# Shaping a nanobody against a bacterial transcriptional repressor

The target, a transcriptional repressor from an Oscillospiraceae bacterium (possibly one domain of it): MIQKRAAVLQVLRDSEGHLQAEEIYRRVKEKYPGIVLATVYNNLHALCEAGLIRHIPTMEGADFYDKTVTPHEHAVCSVCGRLMDADIEDFGTVLRQYTKLPILHYDLILHTVCPECNEQ

The starting nanobody: QVQLVESGGGLVQAGGSLRLSCAASGSTFKIYSEGWYRQAPGKQRELVAVINRRGYTLYADSVEGRSTISSDNAKNTVYLQLSSLKPEDTAVYYCNADVSGSGGGGRIKRYWGQGTQVTVSS

This is the structural model for those sequences.
Amino acid sequence: MIQKRAAVLQVLRDSEGHLQAEEIYRRVKEKYPGIVLATVYNNLHALCEAGLIRHIPTMEGADFYDKTVTPHEHAVCSVCGRLMDADIEDFGTVLRQYTKLPILHYDLILHTVCPECNEQ
Amino acid sequence: QVQLVESGGGLVQAGGSLRLSCAASGSTFKIYSEGWYRQAPGKQRELVAVINRRGYTLYADSVEGRSTISSDNAKNTVYLQLSSLKPEDTAVYYCNADVSGSGGGGRIKRYWGQGTQVTVSS
């Protein structure tokens, strides 16, 4: 069933960040109350296979899905668990200076304390 | 920076067809995907269609079977062919593209055109 796939993609594209599948499901369900979570996962898988979104596995908690398909850097707050963009521009260029291997993609997750948690 | 310019909008009778075009121009850049959204008065912006550089296409349910998205990669132009047009298709149509610059590393940014009006009369 691919009729809801555009709705799933639009939810992610309209977001300001990365979303977990359950949040995507909640937002899609607001427009399509009959949708089930399994359908959302199937659509997310197909969108990842098509190269329209990216799956970001996490070591703790539920995985994220990212509207941006090229590698870029993320940070996880060790206090609250939120995922952020790390904003390390040109890191892929730096990496290519240190290896002879062609880099097809990379994943980088920094563990940090987000500004809100760091304020005390 | 990249500019996106839409064309091909206008007034058409119900049942008719239009082809929208969106040309990308600017400094050296690489396009990863292109898409069309539309926004009718008083409505939320709606995704209409997407194509990526692998040729995968995706359509909103509202236009499935009545639309075709395609790209001419040599011209950096994406097209949206709309057929069997209905008054409900009246909207401003916006193109977008996910693009990286040759000197900006690997980060992709999403660029938007200014929109082209499509009006379908009954």

The site combines helical target residues, including Arg5, Ala6, Leu9, Gln10, Arg13 and Ala50, with loop residues such as Leu52 and Lys67 through Glu73. Numbering is sequential along each chain and follows no antibody scheme.

All structures and binding outcomes here are computed; none comes from an experiment. Each design is compared with the reference, the best design so far.

## 1. Positions 58 and 106

Problem: Nanobody Leu58 in CDR2 rests against target Arg5, Ala6 and Leu9, while Gly106 in CDR3 grazes Thr70 and Pro71. What follows from mutating Leu58 to Val and Gly106 to Arg?

Solution: Predicted affinity is higher, and both mutations enter the reference. Val58 keeps Arg5 and Ala6, nanobody Val50 picks up Leu9, and Arg106 brushes Thr70 and Tyr106 of the target. Nanobody Arg107 loses its salt bridge to Glu73. The helix may fit more snugly, but neither mutation can be credited alone.

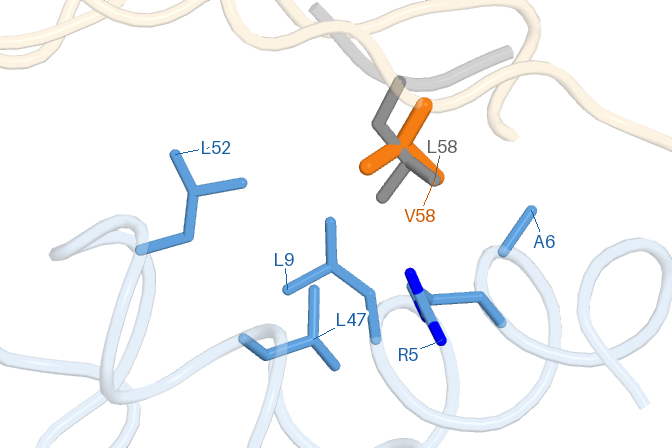
Leu58 to Val near target Arg5, Ala6 and Leu9, with the old side chain gray, the new one orange and target residues blue. Only one of the repeated predictions is pictured each time, with dashes for its possible hydrogen bonds; the discussion ignores those that don't recur across predictions.

## 2. Positions 104 and 110

Problem: In CDR3, Gly104 has no lasting target contact, and Arg110 lies against the similarly charged target Arg13. What about Gly104 to Leu with Arg110 to Asp?

Solution: Predicted affinity is about the same, so the reference stays. Neither new residue holds a contact, though others appear, including a hydrogen bond from nanobody Ser33 to Arg13. Relief from repulsion may be offset by lost packing.

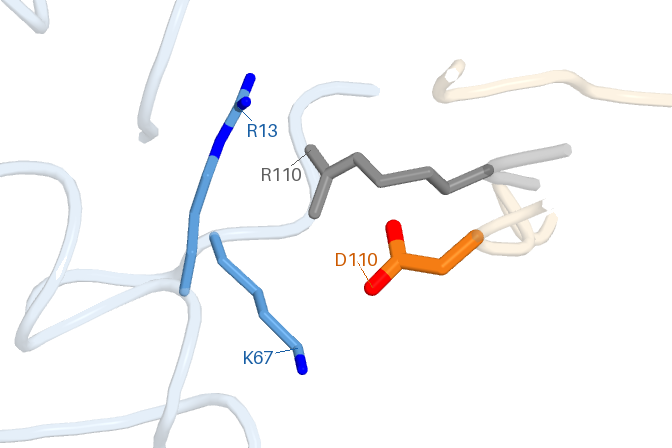
Arg110 to Asp, with target Arg13 and Lys67.

## 3. Position 56

Problem: Tyr56 in CDR2 hydrogen-bonds to target Arg5 and leans on Ala50 and Leu52. How does Tyr56 to Ala fare?

Solution: It is predicted to bind more tightly and becomes the reference. Ala56 retains only Ala50, but nanobody Asn52 gains a hydrogen bond to the Gly51 backbone, and framework Tyr37 gains one to Arg13. Removing the ring plausibly lets CDR2 settle closer.

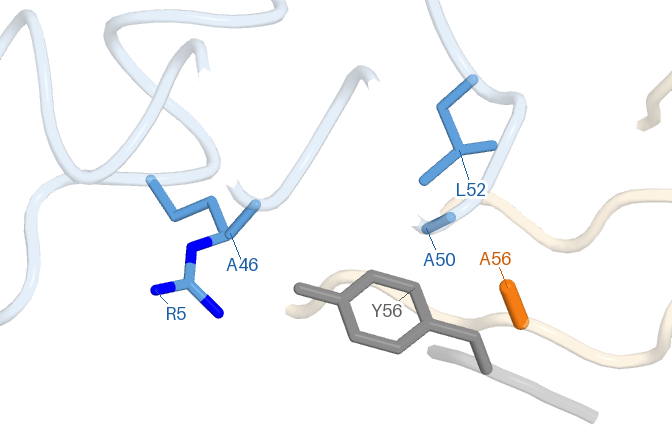
Tyr56 to Ala among target Arg5, Ala50 and Leu52.

## 4. Position 105

Problem: The backbone of CDR3 Gly105 hydrogen-bonds to target Thr70. Does Gly105 to Gln change anything?

Solution: Predicted binding holds level, and Gly105 stays. Gln105 keeps the bond and adds packing against Thr70, apparently to little effect.

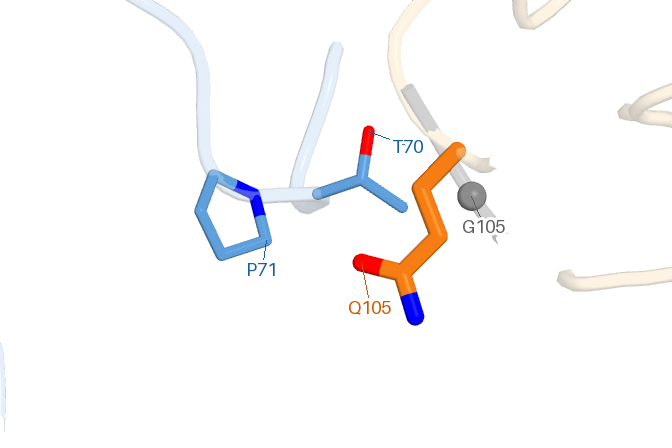
Gly105 to Gln beside target Thr70 and Pro71.

## 5. Position 32

Problem: Tyr32 in CDR1 sits against target Thr70. What does Tyr32 to Leu do?

Solution: Predicted affinity is similar, and the reference stands. Leu32 also covers Thr70, suggesting that this contact does not require an aromatic ring.

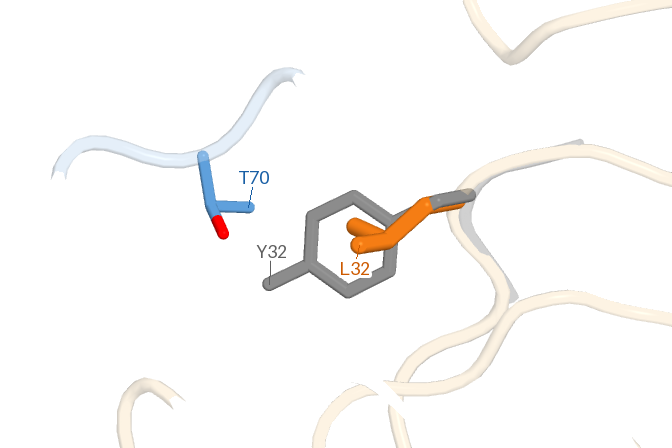
Tyr32 to Leu next to target Thr70.

## 6. Position 56

Problem: Nanobody Ala56 touches target Ala50. What is the effect of Ala56 to Leu?

Solution: The design is predicted to bind far more weakly and is dropped. No reliable binding pose emerges, so contacts cannot explain the loss. Leucine may crowd the helix, although the larger tyrosine found room, so shape probably matters alongside size.

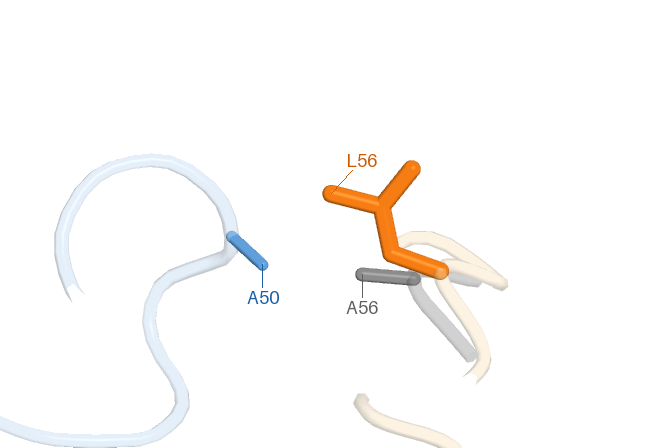
Ala56 to Leu, with target Ala50.

## 7. Positions 105 and 108

Problem: In CDR3, Gly105 bonds to target Thr70 through its backbone, and Ile108 contacts Thr68 and Thr70. How do Gly105 to Lys and Ile108 to Asn perform together?

Solution: Predicted affinity hardly moves, and neither is kept. Lys105 trades the backbone bond for a salt bridge with Glu89, while Asn108 preserves the packing and hydrogen-bonds to Thr70. Such polar contacts may only repay the cost of displacing water.

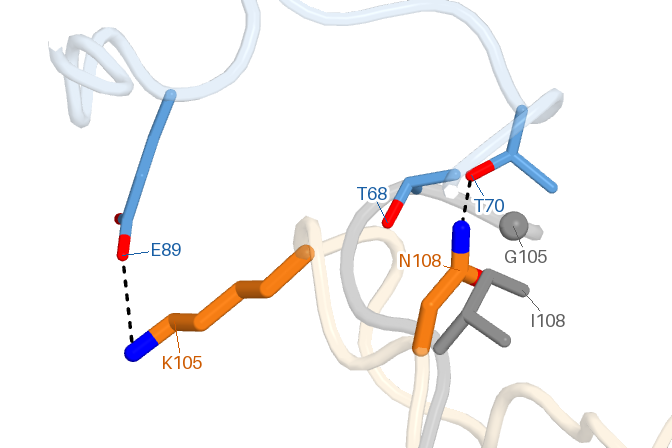
Ile108 to Asn and Gly105 to Lys, with target Thr68, Thr70 and Glu89.

## 8. Position 106

Problem: In the current reference, nanobody Arg106 forms a salt bridge with target Glu73 and a hydrogen bond to the Ile88 backbone. What happens with Arg106 to His?

Solution: The prediction is essentially unchanged, so Arg106 remains. His106 gives up both interactions and rests against Glu89, implying that they are replaceable.

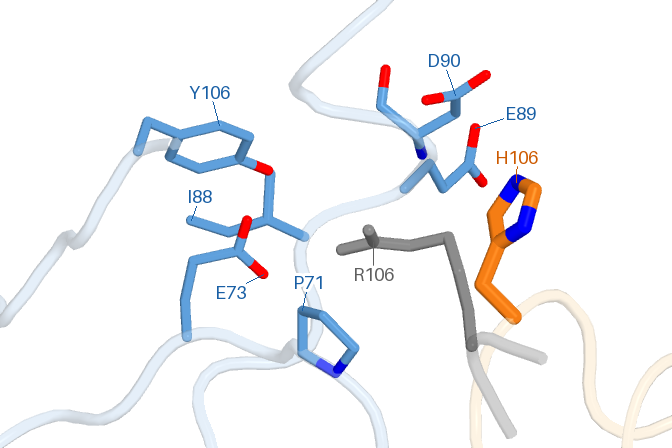
Arg106 to His near target Glu73, Ile88 and Glu89.

## 9. Position 56

Problem: Nanobody Ala56 still meets target Ala50. Where does Ala56 to Val lead?

Solution: This mutation is predicted to weaken binding and is discarded. Val56 still touches Ala50, but nanobody Asn52 loses its bond to the Gly51 backbone. That bond is also absent with tyrosine, so side chains larger than alanine may hold CDR2 away.

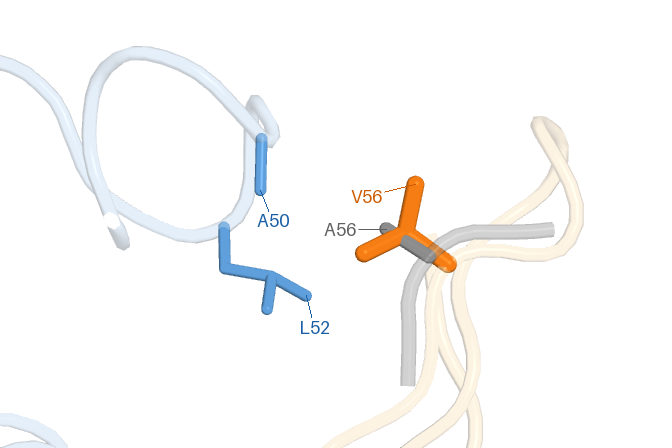
Ala56 to Val beside target Ala50 and Leu52.

## 10. Position 105

Problem: Nanobody Gly105 offers its backbone to target Thr70. What if the mutation is Gly105 to Pro?

Solution: Predicted affinity stays comparable, leaving the reference in place. Pro105 maintains the bond and nestles against Thr70, while nanobody Asp98 loses a salt bridge to Arg13. Glycine's flexibility seems unnecessary here.

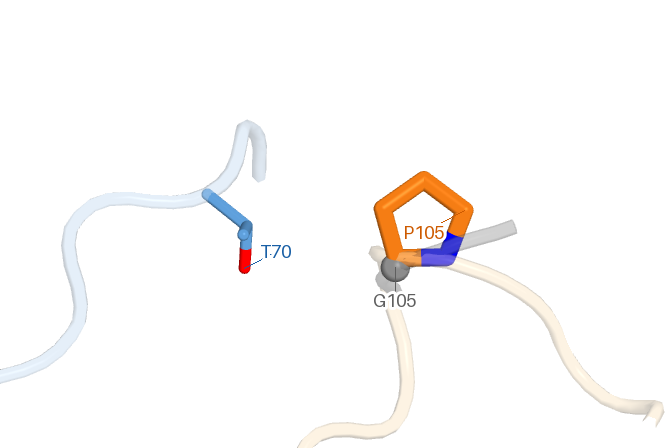
Gly105 to Pro at target Thr70.

## 11. Position 59

Problem: Tyr59 in CDR2 only skims target Ala6. How does Tyr59 to Val compare?

Solution: The two are predicted to bind about equally, and Tyr59 stays. Val59 is just as marginal to the interface, which probably explains the tolerance.

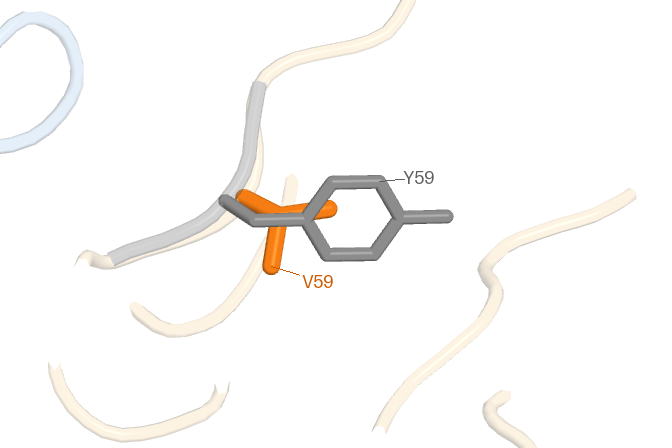
Tyr59 to Val, with no target residue close enough to draw.

## 12. Position 54

Problem: Arg54 in CDR2 hydrogen-bonds to the backbone of target Glu49. What comes of Arg54 to Gln?

Solution: Predicted binding is much the same, and Arg54 is retained. Gln54 makes no persistent contact, so the arginine's bond likely contributes little.

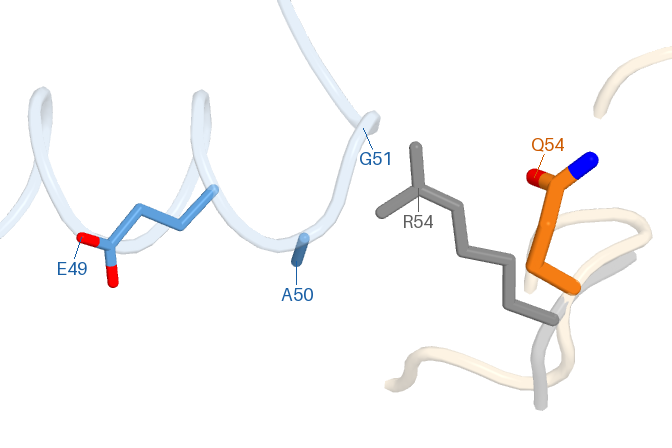
Arg54 to Gln near target Glu49, Ala50 and Gly51.

## 13. Position 59

Problem: Nanobody Tyr59 has only its faint contact with target Ala6. Does Tyr59 to Phe matter?

Solution: There is no clear shift in predicted affinity, and the reference holds. Phe59 skims Ala6 too, so the hydroxyl appears dispensable.

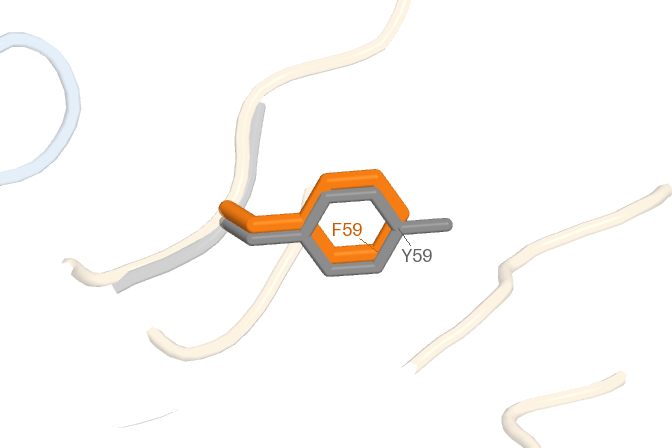
Tyr59 to Phe, with no target residue within drawing range.

## 14. Positions 56 and 110

Problem: Nanobody Ala56 contacts target Ala50. Arg110 lies against Arg13 and bonds to its backbone, close to the positive charges of both Arg13 and Lys67. What results from Ala56 to Gly with Arg110 to Glu?

Solution: Predicted affinity is level, and the pair is left behind. Glu110 forms a salt bridge with Arg13, Gly56 just grazes Ala50 and Leu52, and nanobody Val58 shifts from Leu9 to target Leu47 and Leu52. Better charge pairing may cancel against looser packing, or both may matter little.

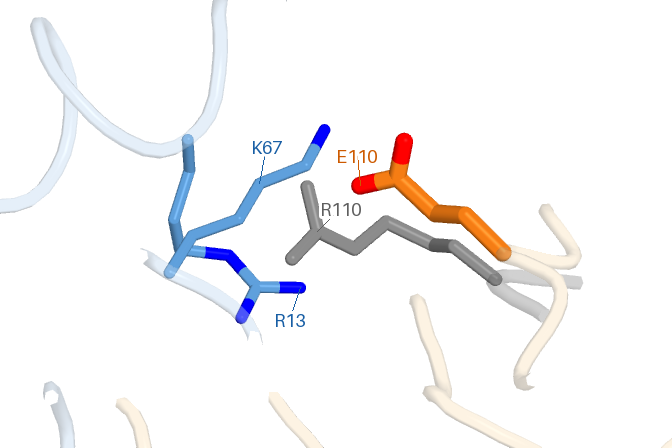
Arg110 to Glu, with target Arg13 and Lys67.

## 15. Position 33

Problem: Ser33 in CDR1 lightly brushes target Arg13. What does Ser33 to Ile bring?

Solution: The mutation is predicted to strengthen binding and joins the reference. Ile33 reaches target Leu52 and Val69, and nanobody Tyr32 also meets Val69. Burying this hydrophobic patch probably outweighs the lost hydrogen bond between Tyr37 and Arg13.

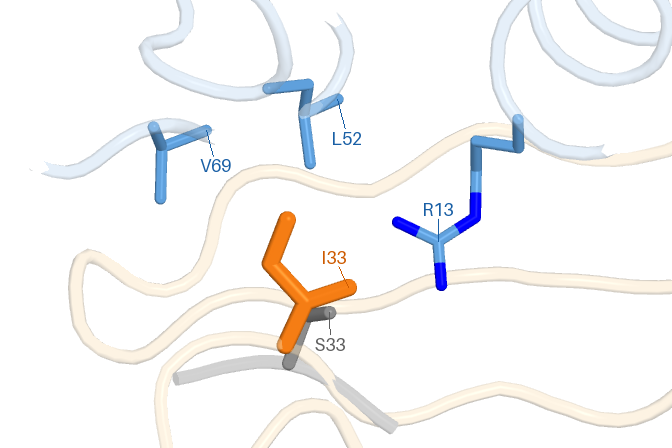
Ser33 to Ile among target Arg13, Leu52 and Val69.

## What this target wants

The best design combines Ser33 to Ile, Tyr56 to Ala, Leu58 to Val and Gly106 to Arg: QVQLVESGGGLVQAGGSLRLSCAASGSTFKIYIEGWYRQAPGKQRELVAVINRRGATVYADSVEGRSTISSDNAKNTVYLQLSSLKPEDTAVYYCNADVSGSGGGRRIKRYWGQGTQVTVSS

It is predicted to bind far more tightly than the starting nanobody, with moderate confidence in the modelled interface.

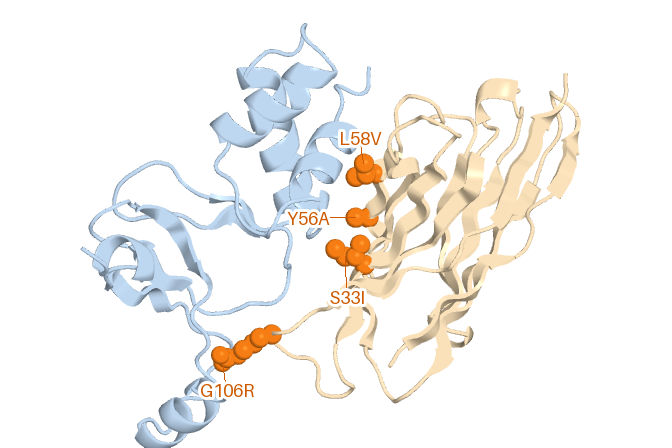
The final complex, with the target pale blue, the nanobody pale orange and side chains that differ from the start as orange spheres.

The predictions favor a hydrophobic side chain at nanobody position 33, covering target Leu52 and Val69, and a small one at 56, leaving Asn52 within reach of the Ala50 and Gly51 backbone. Nanobody Leu47, Val50 and Val58 supply nonpolar contact along the helix bearing Leu9, although Val58 is tested only alongside Arg106. The backbones of nanobody Arg45 and Leu47 bond to Gln10, and Asp98 pairs with Arg13; these positions are not varied.

Nanobody positions 32, 54, 59, 105 and 106 tolerate the substitutions tried, and designs with new salt bridges from 105 or 110 bring no predicted gain. The clearest thing to avoid is bulk at position 56: tyrosine, valine and especially leucine are all predicted to bind more weakly than alanine.